# Interface mutations in a nanobody modelled against FKBP1A

The starting design was a 115-residue nanobody (VHH) directed at the peptidyl-prolyl cis-trans isomerase FKBP1A.

Target sequence: MGVQVETISSGDGRTFPKRGQTCVVHYTGMLEDGKKFDSSRDRNKPFKFTLGKQEVIRGWEEGVAQMSVGQRAKLIISPDYAYGATGHPGIIPPHATLVFDVELLKLE

Starting nanobody sequence: EVQLVESGGGLVQAGESLRLSCAASGSISSILIMGWYRQPPGKQREGVAAIFSMGAIWYAESVKGRFAISKANAKNTVYLQMNSLRPEDTAVYYCKVQTYEGDYWGQGTQVTVSS

Structure prediction before any mutation:
């Protein structure tokens, strides 16, 4: 199952990221049990990445591409689209499904 | 292939500081995590600190408040500032980089902290 996108709040429904565009987002990353491991909101600074550059995990590449500007969504990302069988000891367990609350603020 | 070049290890007295660095070069597709592991004498390798491409930073509880990880974005280089060193920090320290294509490890640098 790679990534599942569940809308929390609708976007404009027409402006979607294209490869090469910079996505500006706020996010909160959680383990499947709801335990937070990271948030751009805690840093009070939006995160930026360029779609198609493999700057982020595969679940983000595919999931954020399905979001329109202004949308807030839950991305449920299988391990193979995240940090895989290895994970990162101490923060991301092996074979971890990750849940991200992502808001697409704008494209640049 | 990704190449990792580690530096900064050595012998120091308890309470002193060291700064480790690790530069990643070669055929890098995309780096997701850069971090440091260590292997104390006679023990299994353990995670020390990591910095994610998305900005998240993690520290092992045993080093929190004493170690600081940072990176130089333009050079794919990660640093570990190790302050207030203790004899139990004695270990071979390894750089690790996770990419879309797989994990890469440095050859390790010895850090020895004498009392």

Structures and outcomes alike were computed rather than measured, with each effect judged by comparing predicted interfaces. Residues are numbered sequentially along each chain, not by an antibody scheme.

All three CDRs met the target. In CDR1, S30 hydrogen-bonded to the backbone of target Q54, L32 lay against target V56 and I57, and I33 against target Y83 and H88. In CDR2, A50, F52 and W58 gathered around the target loop bearing H88 and I91, while M54 reached target Y27, F47, W60 and F100. In CDR3, Y100 lay along target Q54, V56, I57 and R58. Each candidate was made from and compared with the parent sequence, meaning the best design up to that point.

## Candidate 1: S29→T

With S29→T in place, predicted binding was about the same as for the parent sequence. Serine and threonine at this CDR1 position both only grazed target Q54, so the added methyl group apparently had little to engage. The mutation was not kept.

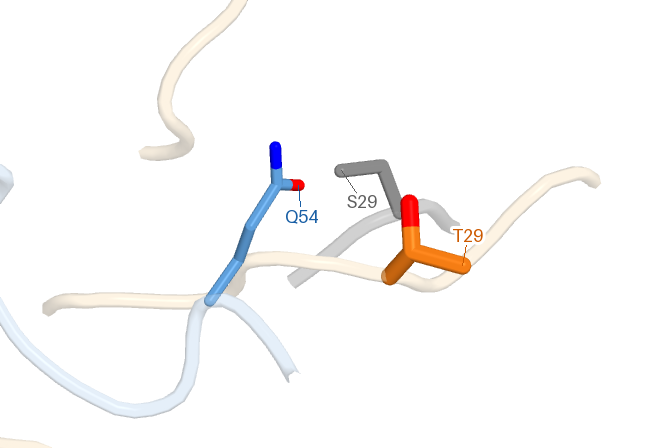
S29→T beside target Q54, with the old side chain in gray, the new one in orange and target residues in blue. These views use one predicted model apiece and draw its polar contacts as dashes; the discussion ignores those that don't recur across predictions.

## Candidate 2: A56→K + K96→S + Y100→F

Introducing A56→K + K96→S + Y100→F left the modelled affinity roughly unchanged. In CDR2, K56 kept the alanine's contact with target D38, reached target I91 and hydrogen-bonded to the backbone of target F37. In CDR3, S96 gave up a marginal contact with target T86, which bonded to binder D103 instead.

F100, lacking the tyrosine hydroxyl, still lay against target Q54 and R58 but lost the contacts with V56 and I57 and the bonds to the target backbone. Binder F52 also left target I92. Gains and losses may have cancelled, and the parent sequence stood.

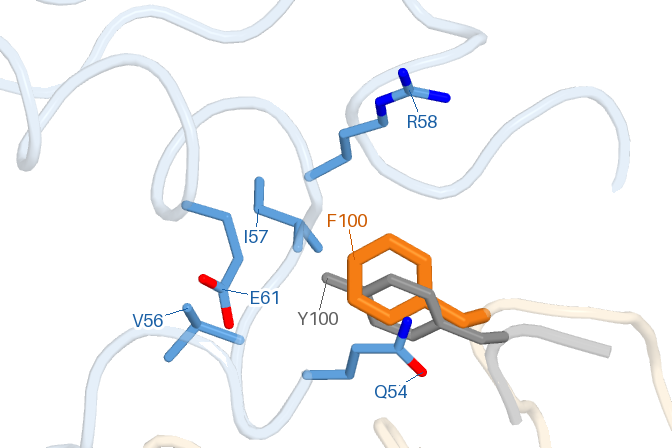
Y100→F with target Q54, V56, I57, R58 and E61.

## Candidate 3: D103→F

Modelling suggested that, upon D103→F, the binder lost much of its affinity. The CDR3 aspartate had made only slight contact with target T86, yet the variant could not be placed reliably on the target. So small a contact did not explain the loss, although a bulky hydrophobic ring may have disturbed the loop. The candidate was discarded.

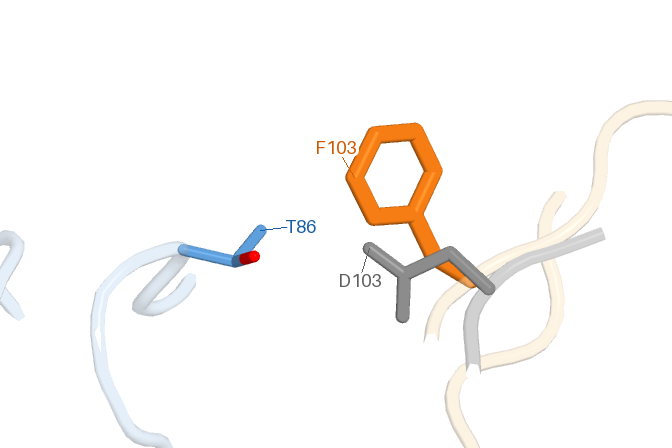
D103→F near target T86.

## Candidate 4: Y100→S

For the Y100→S variant, the predicted strength of binding fell. The tyrosine had covered target Q54, V56, I57 and R58 and bonded to the backbone of V56 and R58, whereas serine yielded no dependable binding geometry. Serine retains a hydroxyl but probably lacks the reach and surface to span this stretch. Y100 was retained.

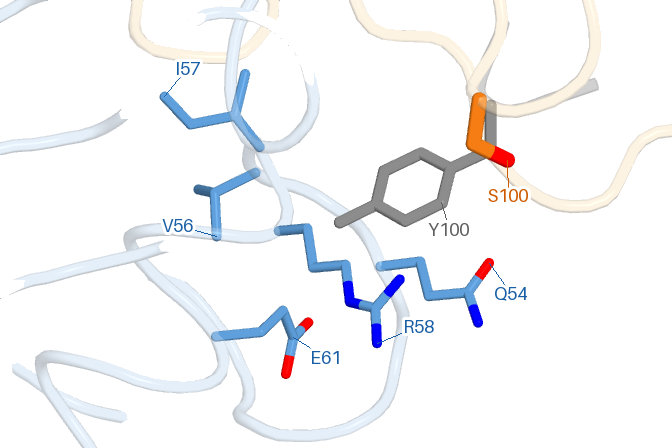
Y100→S with target Q54, V56, I57, R58 and E61.

## Candidate 5: Q98→K

The binder carrying Q98→K was predicted to hold the target more tightly. The CDR3 glutamine had merely brushed target Y83 and G87. Lysine settled against both and hydrogen-bonded to target T86 and the backbone of G87, while binder D103 also gained a bond to T86. A long aliphatic chain ending in a hydrogen-bond donor seemed well suited to an aromatic ring bordered by loop oxygens. This candidate became the parent sequence.

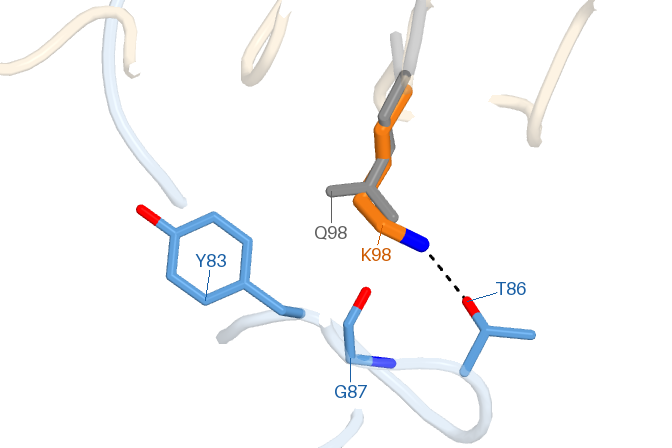
Q98→K with target Y83, T86 and G87.

## Candidate 6: S53→R

When S53→R was introduced, the model showed far looser binding. The CDR2 serine had hydrogen-bonded to the backbone of target E55, and with arginine no credible complex emerged. A nearby glutamate might seem to invite a positive charge, but the existing bond was to its main chain, at a range that probably left no room for arginine. The mutation was dropped.

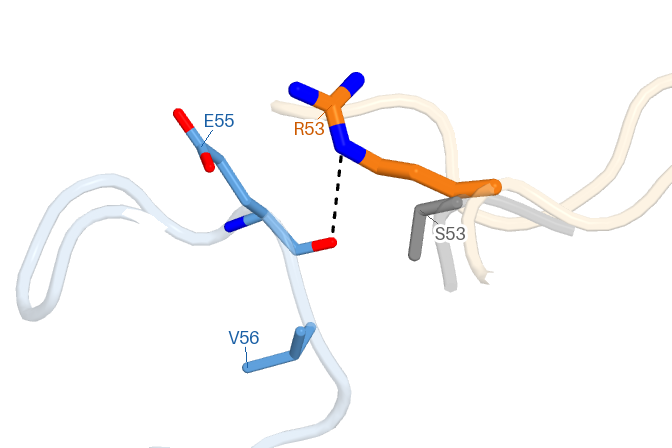
S53→R beside target E55 and V56.

## Candidate 7: L32→F

With L32→F in place, computed binding was much weaker than for the parent sequence. The CDR1 leucine had nestled against target V56 and I57, while the phenylalanine variant had no well-defined position on the target. Both residues are hydrophobic, so the larger, flatter ring was presumably the wrong shape. Leucine stayed.

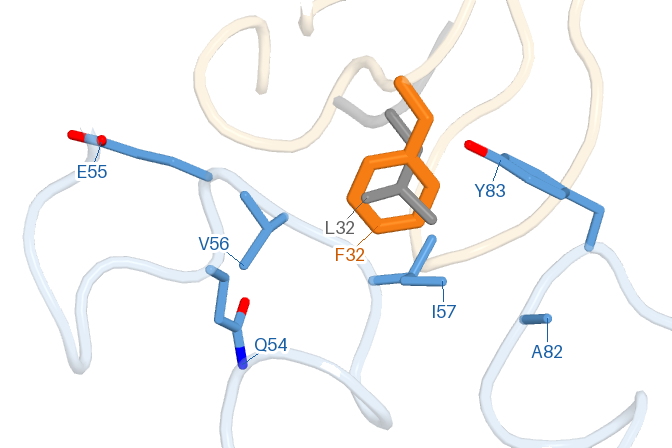
L32→F with target Q54, E55, V56, I57, A82 and Y83.

## Candidate 8: G55→N

Introducing G55→N essentially preserved the predicted affinity. This CDR2 position traded a glancing contact with target R43 for one with target F47, and the bond between binder D103 and target T86 disappeared. The amide found no hydrogen-bond partner on the target, and the mutation was not adopted.

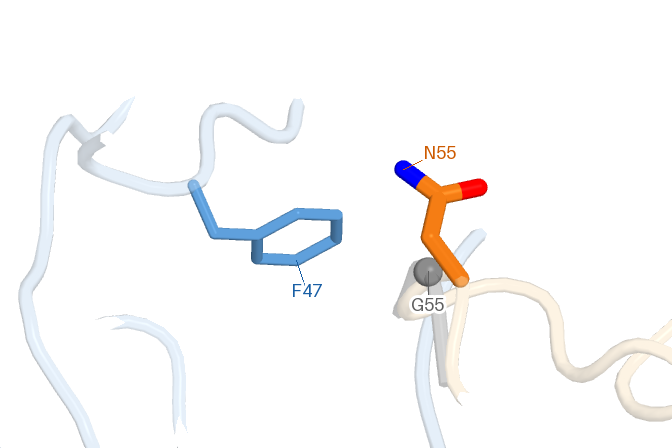
G55→N near target F47.

## Candidate 9: S30→G

Modelling suggested that, upon S30→G, the binder gained affinity. The serine had rested against target Q54, which glycine hardly reached, but neighbouring binder S29 now hydrogen-bonded to Q54. Binder Y100 lost its bond to the backbone of target R58. These contacts did not clearly account for the gain, though glycine's flexibility may have let CDR1 settle more comfortably. S30→G joined Q98→K in the parent sequence.

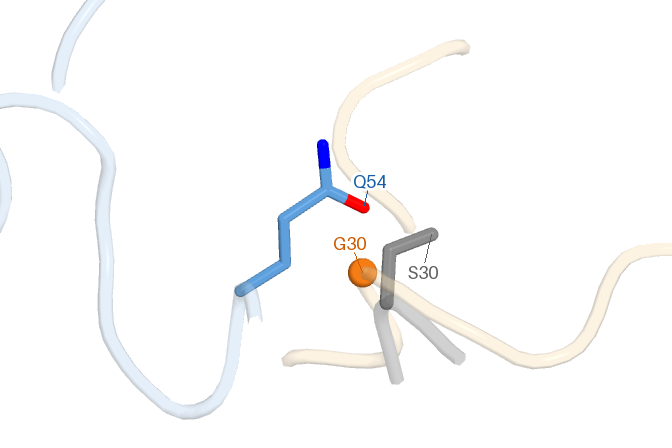
S30→G beside target Q54.

## Candidate 10: F52→L

For the F52→L variant, the predicted strength of binding persisted. Leucine kept the phenylalanine's contacts with target Y83 and I91 and gave up target I92. This CDR2 site therefore appeared not to need an aromatic ring. The parent sequence was unchanged.

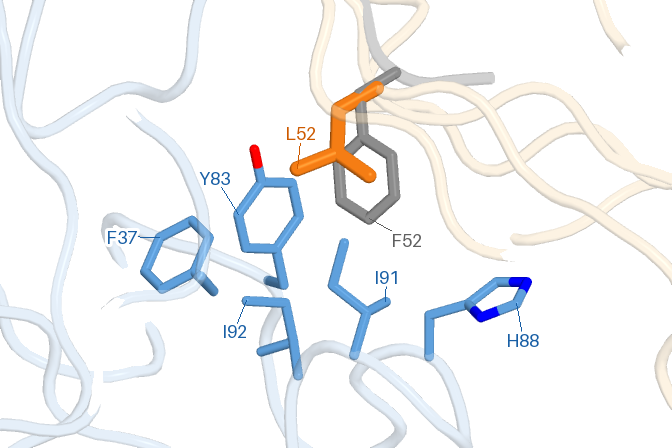
F52→L with target F37, Y83, H88, I91 and I92.

## Candidate 11: A56→G

The binder carrying A56→G was predicted to hold the target more loosely. The alanine had sat against target D38, whereas glycine bonded to it through its own backbone. Binder Y100 regained its bond to the backbone of target R58, but binder W58 lost contact with target H88. In this setting the new hydrogen bonds apparently did not repay the lost packing, and the candidate was set aside.

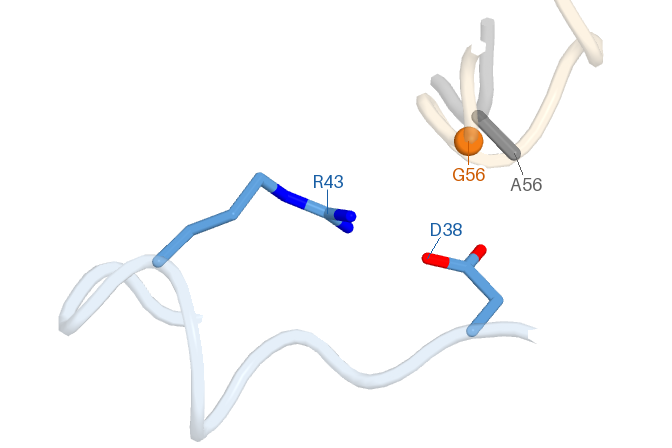
A56→G with target D38 and R43.

## Candidate 12: G30→Y

When G30→Y was introduced, the model showed much looser binding. Where glycine had only skimmed target Q54, tyrosine lay against target Q54, R58 and E61 and bonded to Q54 through its backbone. Binder Y100 also gained bonds to the backbone of target R58, Y81 and A82.

However, binder S29 lost its bond to target Q54, binder S53 lost its bond to the backbone of target E55, and framework Y37 left target P89. The ring may have shifted the whole nanobody, making new contacts at the expense of overall fit. Glycine was kept.

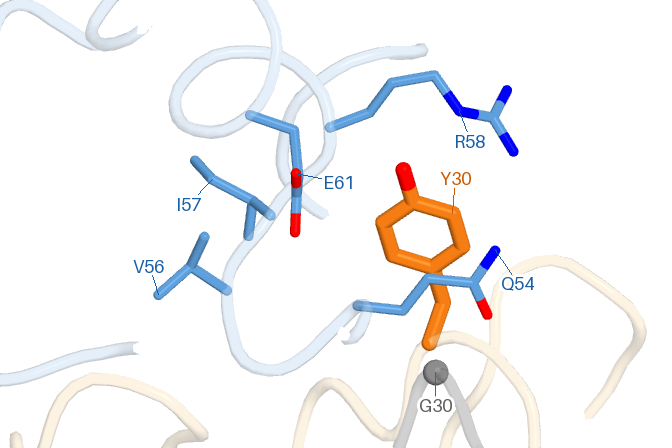
G30→Y with target Q54, V56, I57, R58 and E61.

## Candidate 13: F52→L + M54→T + A56→G

With F52→L + M54→T + A56→G in place, predicted binding was stronger than for the parent sequence. Methionine had touched target Y27, F47, V56 and W60 and bonded to Y27 through its backbone. The shorter threonine kept Y27 and F47, hydrogen-bonded to target Y27 and D38, and bonded through its backbone to target R43.

L52 kept target I91 but exchanged Y83 and I92 for F37 and D38, while G56 only grazed target D38 and R43. Framework Y37 moved from target P89 to H88, and binder Y100 recovered its bond to the backbone of target R58.

On the same parent sequence, F52→L alone had been neutral and A56→G alone unfavourable. The gain thus probably involved the polar threonine, but M54→T was never tested alone and the three may have worked together. All were carried forward.

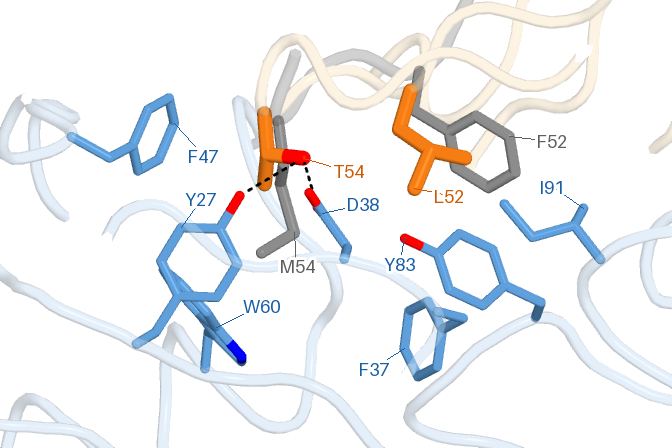
M54→T and F52→L with target Y27, F37, D38, F47, W60, Y83 and I91.

## Candidate 14: I33→R

Introducing I33→R sharply lowered the modelled affinity. The CDR1 isoleucine had lain against the rings of target Y83 and H88, and the arginine variant found no convincing placement. A long, charged side chain was probably hard to accommodate where a compact hydrophobic one had fitted. The mutation was rejected.

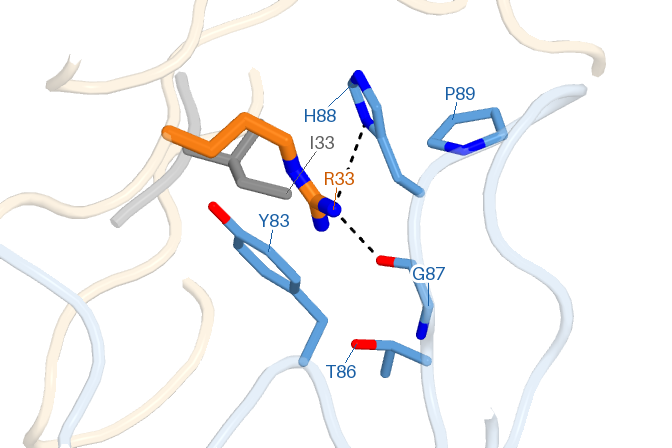
I33→R with target Y83, T86, G87, H88 and P89.

## Candidate 15: S29→R + W58→L + Y100→F

Modelling suggested that, upon S29→R + W58→L + Y100→F, the binder lost affinity. R29 made no lasting contact where serine had brushed target Q54. L58 touched target F37, I91 and I92 but lacked the tryptophan's contact and backbone bond with target G90. F100 again lost target V56 and I57 and the tyrosine's bonds to the target backbone.

Framework Y37 and G47 gained contacts with target P89, but binder L32 left target Y83, binder L52 left target I91, and binder K98 lost its bond to the backbone of target G87. The missing hydrogen bonds plausibly contributed, although no single mutation could be blamed. None was kept.

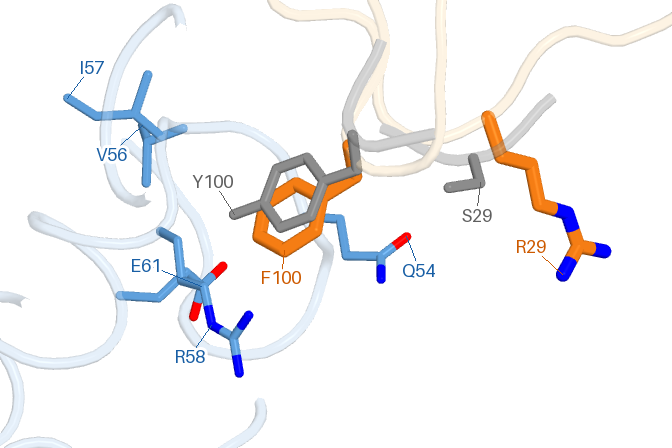
Y100→F and S29→R with target Q54, V56, I57, R58 and E61.

## Candidate 16: L32→F

For the L32→F variant of the updated parent sequence, predicted binding fell steeply. This time phenylalanine was modelled against target V56, I57 and Y83, just as leucine had been. However, binder Y100 lost its contact with target I57 and its bond to the backbone of target R58. The ring may have crowded this shared surface, in keeping with the earlier result at this position. Leucine was retained.

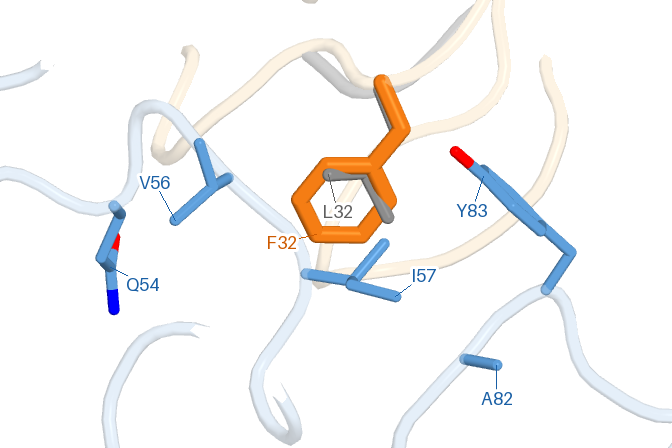
L32→F with target Q54, V56, I57, A82 and Y83.

## Final design

The best design was candidate 13, which carried S30→G + F52→L + M54→T + A56→G + Q98→K. It was predicted to bind far better than the starting design, with moderate confidence in the modelled interface.

Final nanobody sequence: EVQLVESGGGLVQAGESLRLSCAASGSISGILIMGWYRQPPGKQREGVAAILSTGGIWYAESVKGRFAISKANAKNTVYLQMNSLRPEDTAVYYCKVKTYEGDYWGQGTQVTVSS

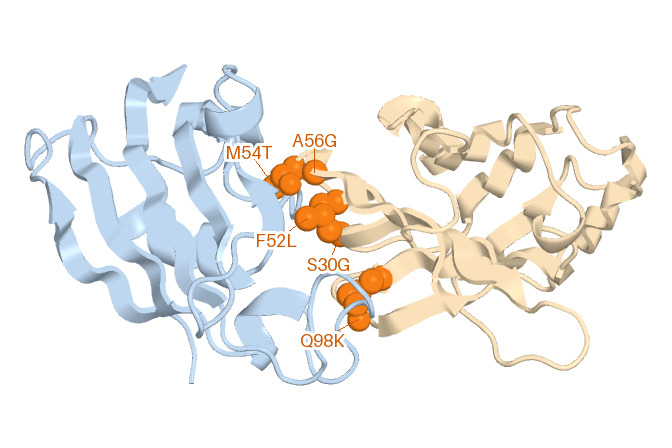
The final complex, with the target in pale blue, the binder in pale orange and the side chains that differ from the start as orange spheres.

## What the predictions favour against FKBP1A

The predictions favoured compact aliphatic side chains at binder positions 32 and 33, with leucine against target V56, I57 and Y83 and isoleucine against target Y83 and H88. In CDR3 they favoured lysine at 98, bonding to the target's T86 and G87, and aspartate at 103, also beside T86. Position 100 appeared to need a large ring along target Q54 to R58. Tyrosine added backbone bonds there, though phenylalanine was tolerated in one combination.

In CDR2, the models favoured a small serine at 53, against the backbone of target E55. Threonine at 54 met the target's polar Y27, D38 and R43, but its benefit was seen only together with L52 and G56. Position 52 accepted leucine or phenylalanine against target I91. Tryptophan at 58 covered target G90 and I91, although its contribution was never isolated.

Glycine was preferred at binder position 30, while modest changes at 29 and 55 made little difference. The predictions most strongly disfavoured added bulk, namely aromatic rings at 30, 32 or 103 and arginine at 33 or 53. They also argued against serine at 100 and against glycine at 56 on its own.